Side chains at the interface of a superoxide dismutase minibinder

The target was a Cu-Zn superoxide dismutase from Betaproteobacteria, and the site on it consisted almost entirely of loops. Nothing was tested at the bench, so all structures and binding outcomes here were computed.

Target sequence: MPYRFLILAASAAALTACSTPEPQPAQAIARLQATSGSKVSGDVKFTQKTGQQVVINAVIHGLKPNSEHGFHIHDKGDCGDNGNAAAGHFNPSGNPHGKYDSTQHHMGDLPSLKADSNGVATVNVQSADITLLAGPGNVIGRAVIVHAQPDDYTTQPTGNAGARIACAVISRD

Starting minibinder, 67 residues: QPSYAERLRFRRRFYRRAMRSYRREMAKLRRARRAGGDAAAIRAKEEELRRFYGDSTARYYDYRLNQ

Predicted starting complex, target first:
């Protein structure tokens, strides 16, 4: 007489491994408005994949040929008063102004624009300092400013870059 | 996400760095004034420094506690 326990083997439910879609990159844009009587224009694009540095791309027109211009993120997203309403450089770290790749600089310190013979500057850089995500380095709602003079990378607090000749608020795109 | 303690350390480090930089730059301007430097240029730079560091300090001092 055989004892047989009816153990119903639990059916192996096929666990479908659903991969979650790759999150869309965060994107922001700043559409430069000319200030202080300049003719400077261009769009500054910010792109960030989750867990990666922010990529900044721009083509900026209307600069003096063969010139150099200070280029910074400013604290307030307000381009009033020829960009002066944007206040000073974005600086949540509290560091002094410096070259963008030095050990101490403002989070808003970017490489200076270098205009070619046609008065056009091309920007393609990565920043480890800023983010489009939550946190103190978040640049959404801040301003991008182009200055009339070169950034000397040392003079406090702005590199002696002079007048603001273009401004744009950074908004999600 | 940073913890509350991490946010407080950020705020303290920010304030310390900003105030050190501000005091150093203001000291340079005081020396320039004693040396007979351009009074209007010195006054303009002093105002620029007060605005820059005042605005940054007010906004970032409380930022980490209010976010």
């Amino acid at each position: 007489m055989p004892y047989r326990f009816l153990i119903l083997a639990a059916s192996a439910a096929a666990l479908t491994a659903c991969s979650t879609p790759e999150p869309q990159p965060a994107q922001a844009i700043a559409r430069l408005q000319a200030t202080s009587g300049s003719k400077v224009s261009g769009d500054v694009k910010f792109t960030q994949k989750t867990g990666q540095q922010v990529v900044i791309n721009a083509v900026i027109h209307g600069l003096k040929p063969n010139s150099e211009h200070g280029f910074h993120i400013h604290d307030k997203g307000d381009c009033g008063d020829n960009g002066n309403a944007a206040a000073g450089h974005f600086n949540p770290s509290g560091n002094p102004h410096g070259k963008y790749d030095s050990t101490q600089h403002h989070m808003g310190d970017l490489p200076s624009l270098k205009a070619d013979s046609n008065g056009v500057a091309t920007v393609n850089v990565q920043s480890a300092d800023i983010t489009l995500l939550a946190g103190p380095g978040n640049v959404i709602g801040r301003a991008v400013i182009v200055h009339a003079q070169p950034d000397d990378y040392t003079t406090q607090p702005t590199g002696n870059a002079g007048a603001r000749i273009a401004c744009a608020v950074i908004s999600r795109d | 996400q940073p913890s509350y303690a991490e946010r407080l350390r950020f705020r303290r480090r920010f304030y310390r760095r900003a105030m050190r930089s501000y005091r150093r730059e203001m000291a340079k301007l005081r020396r320039a004034r004693r040396a007979g430097g351009d009074a209007a240029a010195i006054r303009a730079k002093e105002e620029e420094l007060r605005r820059f560091y005042g605005d940054s300090t007010a906004r970032y001092y409380d930022y980490r506690l209010n976010q």

The site comprised target loop residues D75, K76, G88 to P96, H106, P136 and T155 to T158, plus R142 on a strand. Below, target residues are labelled as such, and all others belong to the binder. The starting design, which had no reliable bound pose, served as the first lead.

Round 1, F10V/F14L, gave a poorer predicted binder and was set aside. Two aromatic rings on the first helix became smaller aliphatic groups, but neither design had a dependable pose from which to explain the loss.

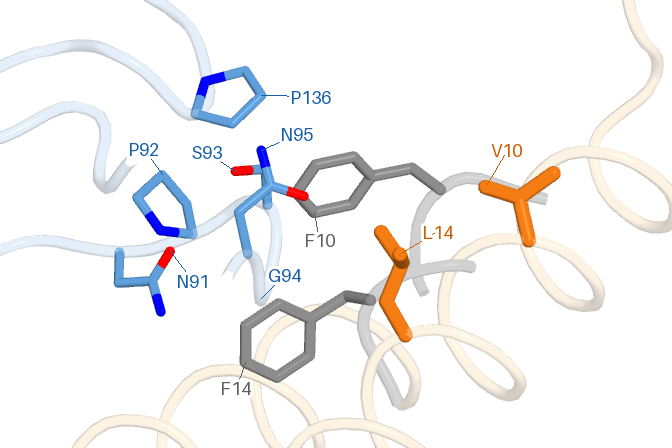
F10V/F14L near target N91 to N95 and P136, with old side chains gray, new ones orange and target residues blue. Here and below, any dashes link polar atoms that lie close in one sampled model; the text goes by what most predictions agree on, which may be fewer bonds.

In round 2, R11F/S21V made a much better predicted binder, which became the current lead. A defined pose appeared, with V21 on the first helix resting against target P96, while F11 made no lasting contact. A nonpolar valine plausibly suited the proline ring better than serine, although neither swap was tried alone.

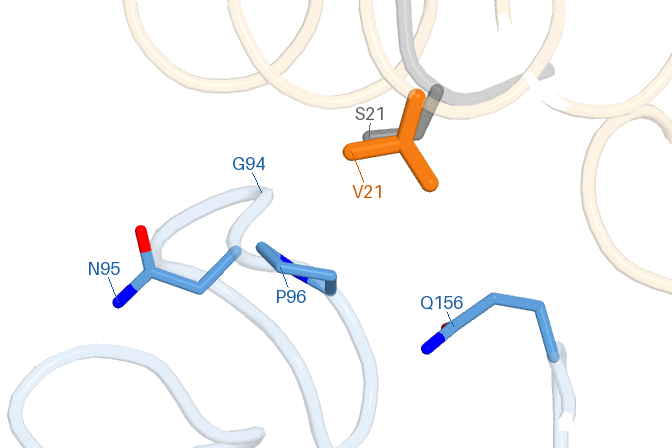
S21V beside target G94, N95, P96 and Q156.

Round 3 tried R17N/F52Y, a poorer predicted binder. N17 added a hydrogen bond to the backbone of target S93, but Y52, on the second helix, lacked the phenylalanine's contact with target T158. Target N91 also lost its packing with F14 and its backbone hydrogen bond with Y60, which may have outweighed the gain.

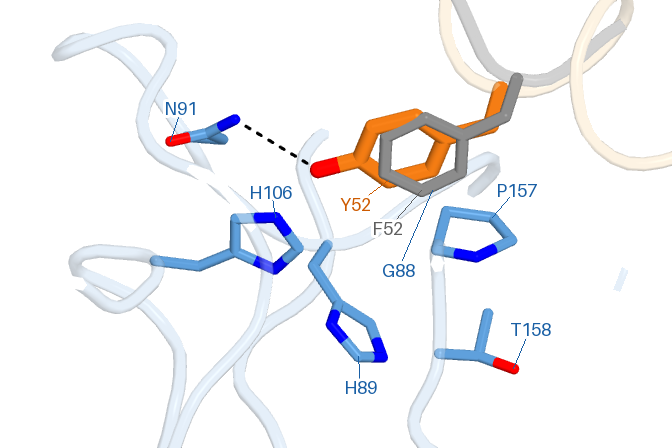
F52Y among target G88, H89, H106, P157 and T158.

L49Q/Y60S, in round 4, was also a poorer predicted binder. On the second helix, Y60 had lain against target D75, N91 and P92, hydrogen bonding to the first two, and serine was probably too short to reach them. Q49 traded packing against target Q156 and P157 for a hydrogen bond to the former's backbone.

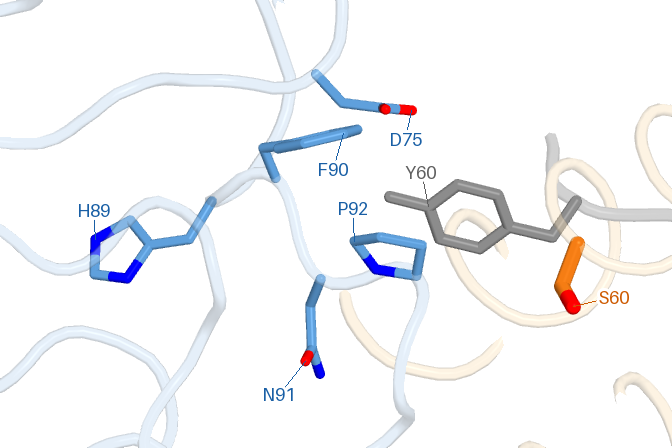
Y60S with target D75 and H89 to P92.

The single swap R17Q yielded a poorer predicted binder in round 5. Glutamine stayed against target G94 and gained a hydrogen bond to target N95, while F14 lost touch with target N91. An extra hydrogen bond was thus no guarantee of improvement.

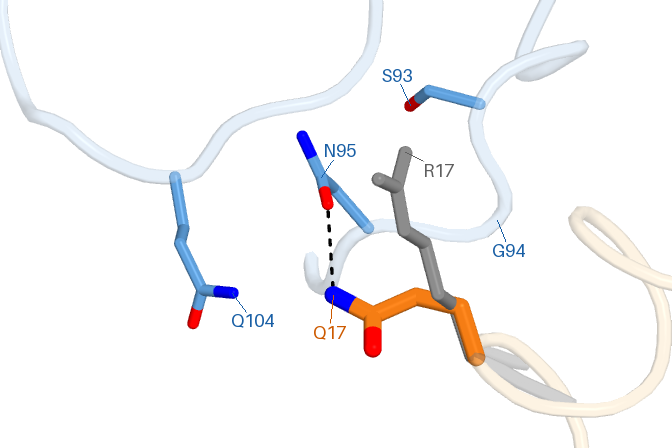
R17Q near target S93, G94, N95 and Q104.

Round 6 combined E25D/Y60T and produced a much poorer predicted binder, with no reliable pose. E25 had touched target Q156, and Y60 had bridged target D75 and N91. Shortening both probably removed support from separate parts of the site at once.

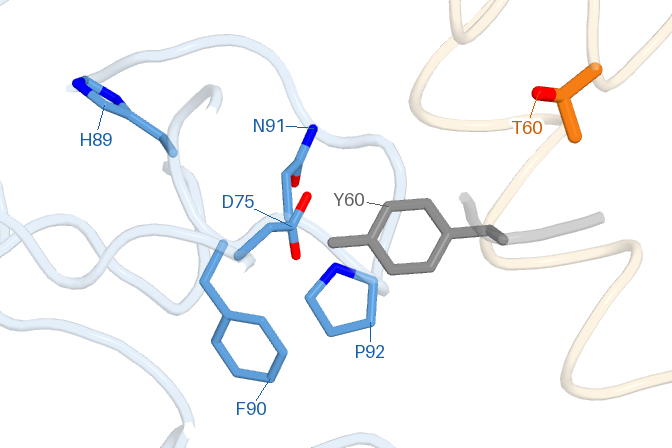
Y60T overlaid on the earlier pose, with target D75 and H89 to P92.

With R59Y/Y63S, round 7 delivered a better predicted binder, and both swaps were kept. Y59 gave up the arginine's salt bridge to target D75, still packed against target D75 and K76, and hydrogen bonded to target R142. A neutral ring may have suited the nearby positive charges better. Position 63 had no steady contact before or after.

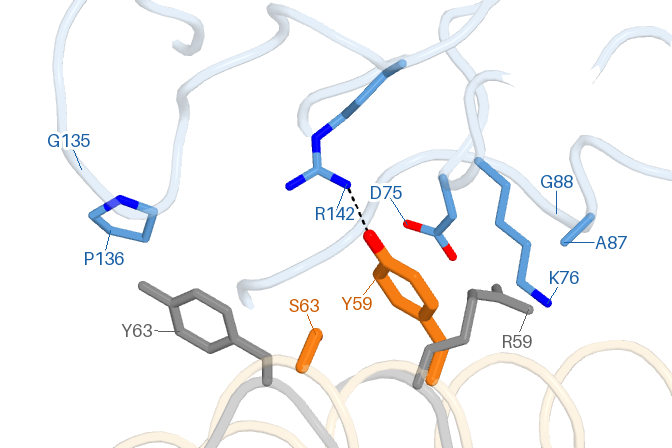
R59Y/Y63S with target D75, K76, P136 and R142.

Round 8, K45P/Y53E, resulted in a much poorer predicted binder that could not be placed with confidence. K45 had hydrogen bonded to the backbone of target Q156, and Y53 had grazed target Q156 and P157. Proline may have disrupted the second helix, though the new charge at 53 could also have mattered.

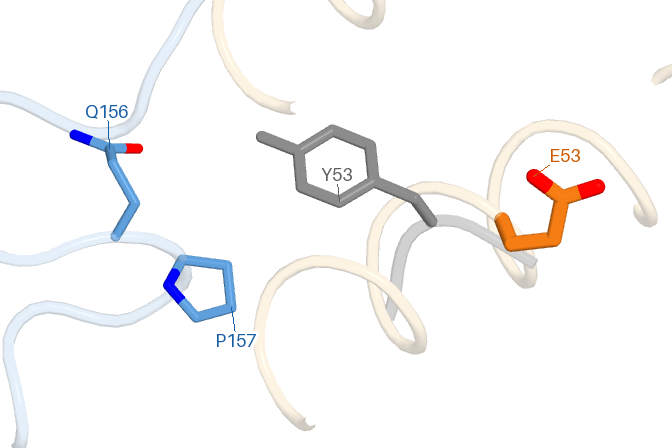
Y53E overlaid on the earlier pose, beside target Q156 and P157.

F14M alone made a much poorer predicted binder in round 9. The ring had rested on target P92 and G94, whereas methionine touched target P92 and S93. Farther away, Y59 lost its packing with target D75 and its hydrogen bond to target R142, suggesting that the rigid ring helped seat both helices.

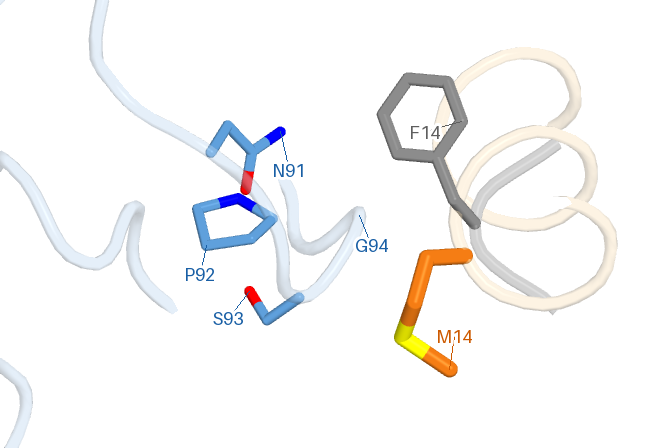
F14M against target N91 to G94.

Round 10 brought F52V/Y60F and a much poorer predicted binder, lacking a dependable pose. F52 had nestled among target G88, H89, H106, P157 and T158, a span valine could hardly cover. F60 lacked tyrosine's hydrogen-bonding hydroxyl. Either loss could have been responsible.

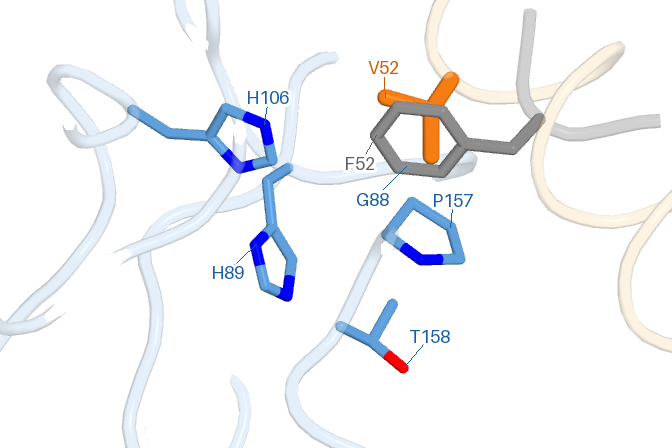
F52V with target G88, H89, H106, P157 and T158.

In round 11, F52Y by itself gave a better predicted binder and became the current lead. The ring remained against target G88, P157 and T158, and a new hydrogen bond to the backbone of target H89 apparently outweighed lost contacts, including that with target H106. In round 3 the same swap, accompanied by R17N and made in an earlier lead, had not formed this bond.

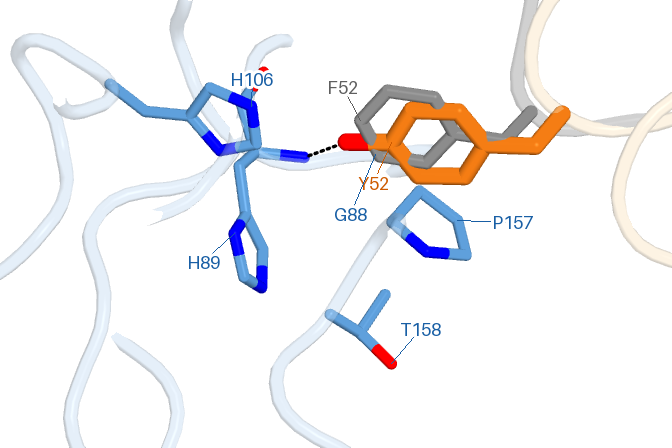
F52Y surrounded by target G88, H89, H106, P157 and T158.

R17N/Y59F, in round 12, was a much poorer predicted binder. N17 again reached the backbone of target S93, but F59 held none of the tyrosine's contacts with target D75, K76 and R142. The binder shifted, and Y60 lost its hydrogen bonds. The hydroxyl at 59 may therefore have helped hold the pose.

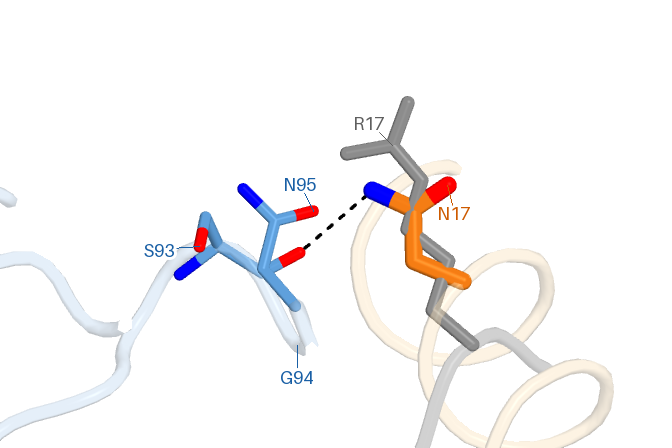
R17N beside target S93, G94 and N95.

Round 13 paired R13H/L49Y, giving a much poorer predicted binder with no trustworthy pose. R13 had only brushed target S93, and L49 target Q156 and P157. Such light contacts did not explain the drop, though tyrosine may have been too bulky at 49.

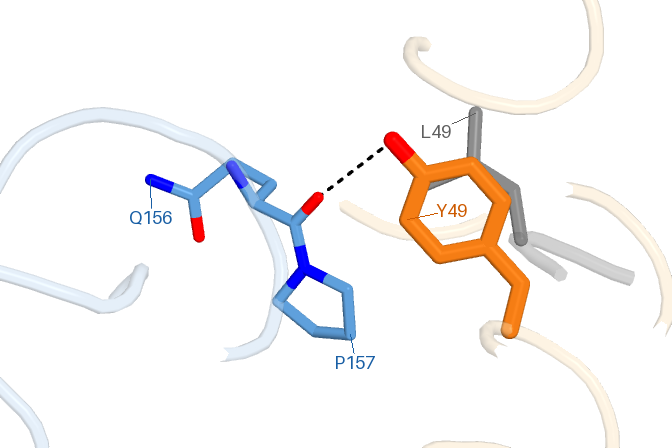
L49Y near target Q156 and P157.

From R17N/R64F in round 14 came a better predicted binder, which took over as the current lead. Where R64 had only skimmed target P92 and P136, F64 packed against both, a common pairing of aromatic and proline rings. N17 bonded to the backbone of target S93, and F10 regained contact with target P136. Since R17N had also appeared in losing pairs, F64 was the likelier contributor, but it was never isolated.

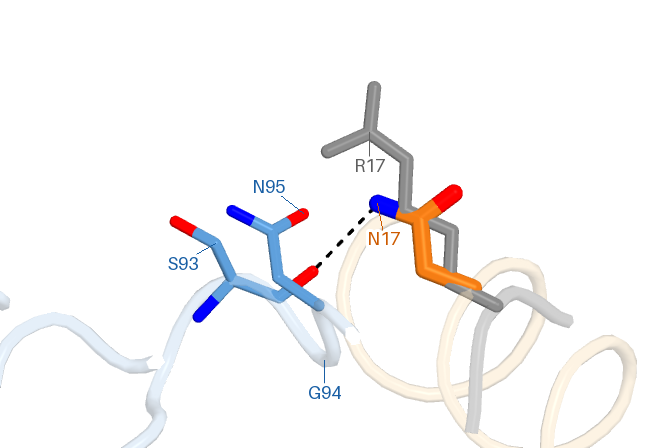
R17N alongside target S93, G94 and N95.

F10I, in round 15, was about as good a predicted binder as the current lead, which stayed in place. Isoleucine lost the ring's contact with target P136, perhaps at little cost because F64 also covered that proline.

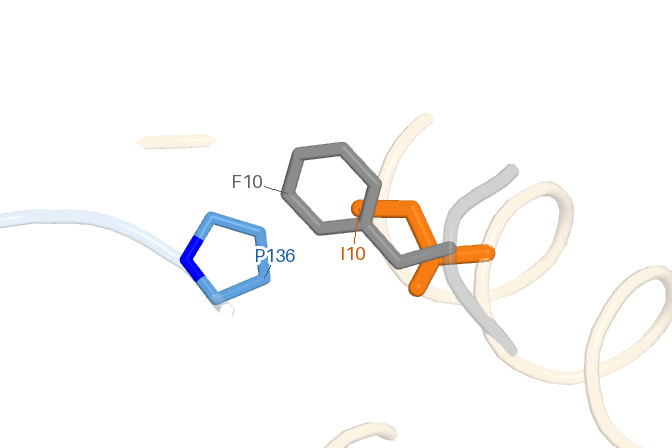
F10I near target P136.

Round 16, Y52G/Y60V, left a much poorer predicted binder. Glycine kept none of the tyrosine's contacts, and V60 touched only target P92. The binder shifted, with V21 and K45 letting go of target Q156, as might be expected if the two rings had anchored it.

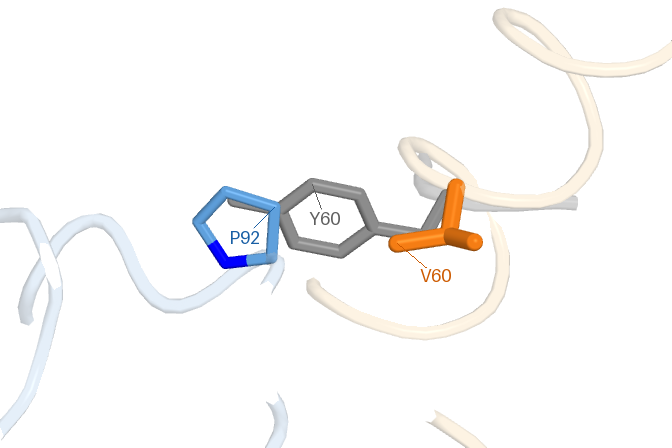
Y60V beside target P92, with the old binder overlaid on the new pose.

In round 17, F10E/Y60M produced a poorer predicted binder. E10 lost contact with target P136, while M60 retained target P92 but neither packed against nor bonded to target D75 and N91. As position 10 had tolerated isoleucine, the missing tyrosine seemed the likelier cause, although the added charge could have contributed.

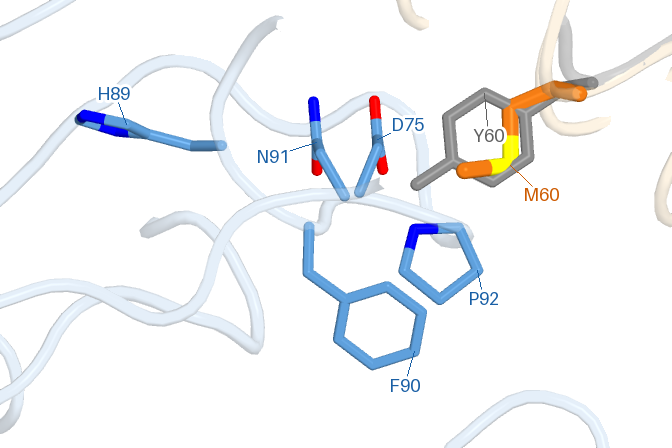
Y60M with target D75 and H89 to P92.

V21T/Y60K made a much poorer predicted binder in round 18. T21 held target P96 but lost target Q156. Despite its opposite charge, K60 hardly met target D75, and Y59 lost its hydrogen bond to target R142. A flexible cation apparently could not stand in for the ring.

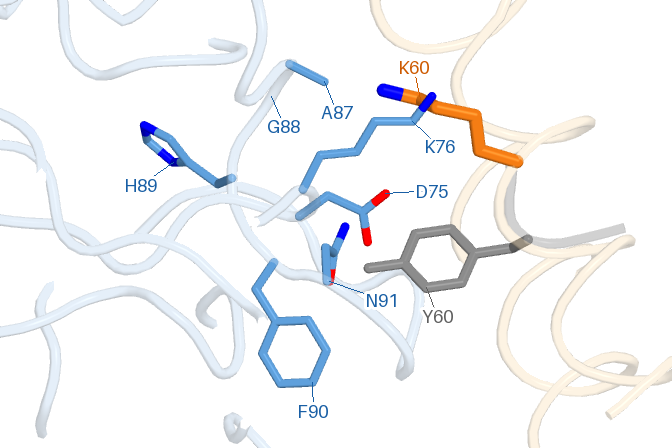
Y60K near target D75, K76 and A87 to N91.

The best design overall came from round 14. It carried R11F/R17N/S21V/F52Y/R59Y/Y63S/R64F and was a much better predicted binder than the start, with a confidently modelled interface.

Final sequence: QPSYAERLRFFRRFYRNAMRVYRREMAKLRRARRAGGDAAAIRAKEEELRRYYGDSTAYYYDSFLNQ

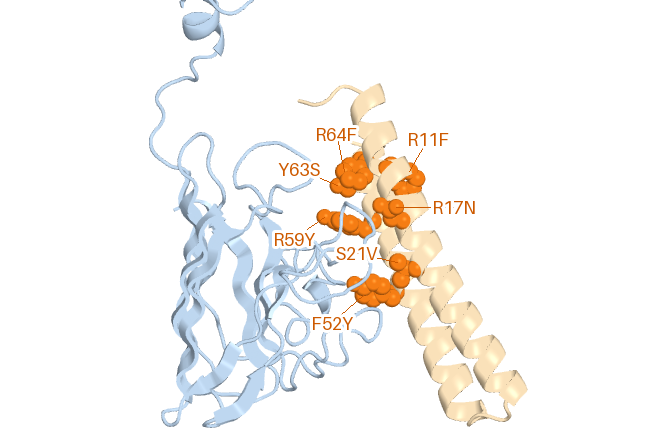
The final complex, with the target pale blue, the binder pale orange and side chains differing from the start as orange spheres.

Against this target, the predictions favored aromatic rings laid on the loops, with hydroxyls where polar partners were within reach. On the second helix, that meant Y52 at target G88, H89, P157 and T158, Y59 at target D75, K76 and R142, and Y60 at target D75, N91 and P92. They also favored nonpolar cover for the prolines, with F14 on target P92, V21 on target P96 and F64 on target P92 and P136. N17 and K45 added hydrogen bonds to the target backbone, while position 10 tolerated isoleucine.

Single swaps supported F14 and Y52 directly, and the other preferences rested mainly on pairs. With that caution, the predictions argued against replacing Y60, shrinking position 52, removing the hydroxyl at 59, or placing methionine at 14, glutamine at 17, a bulky ring at 49 or proline within the second helix.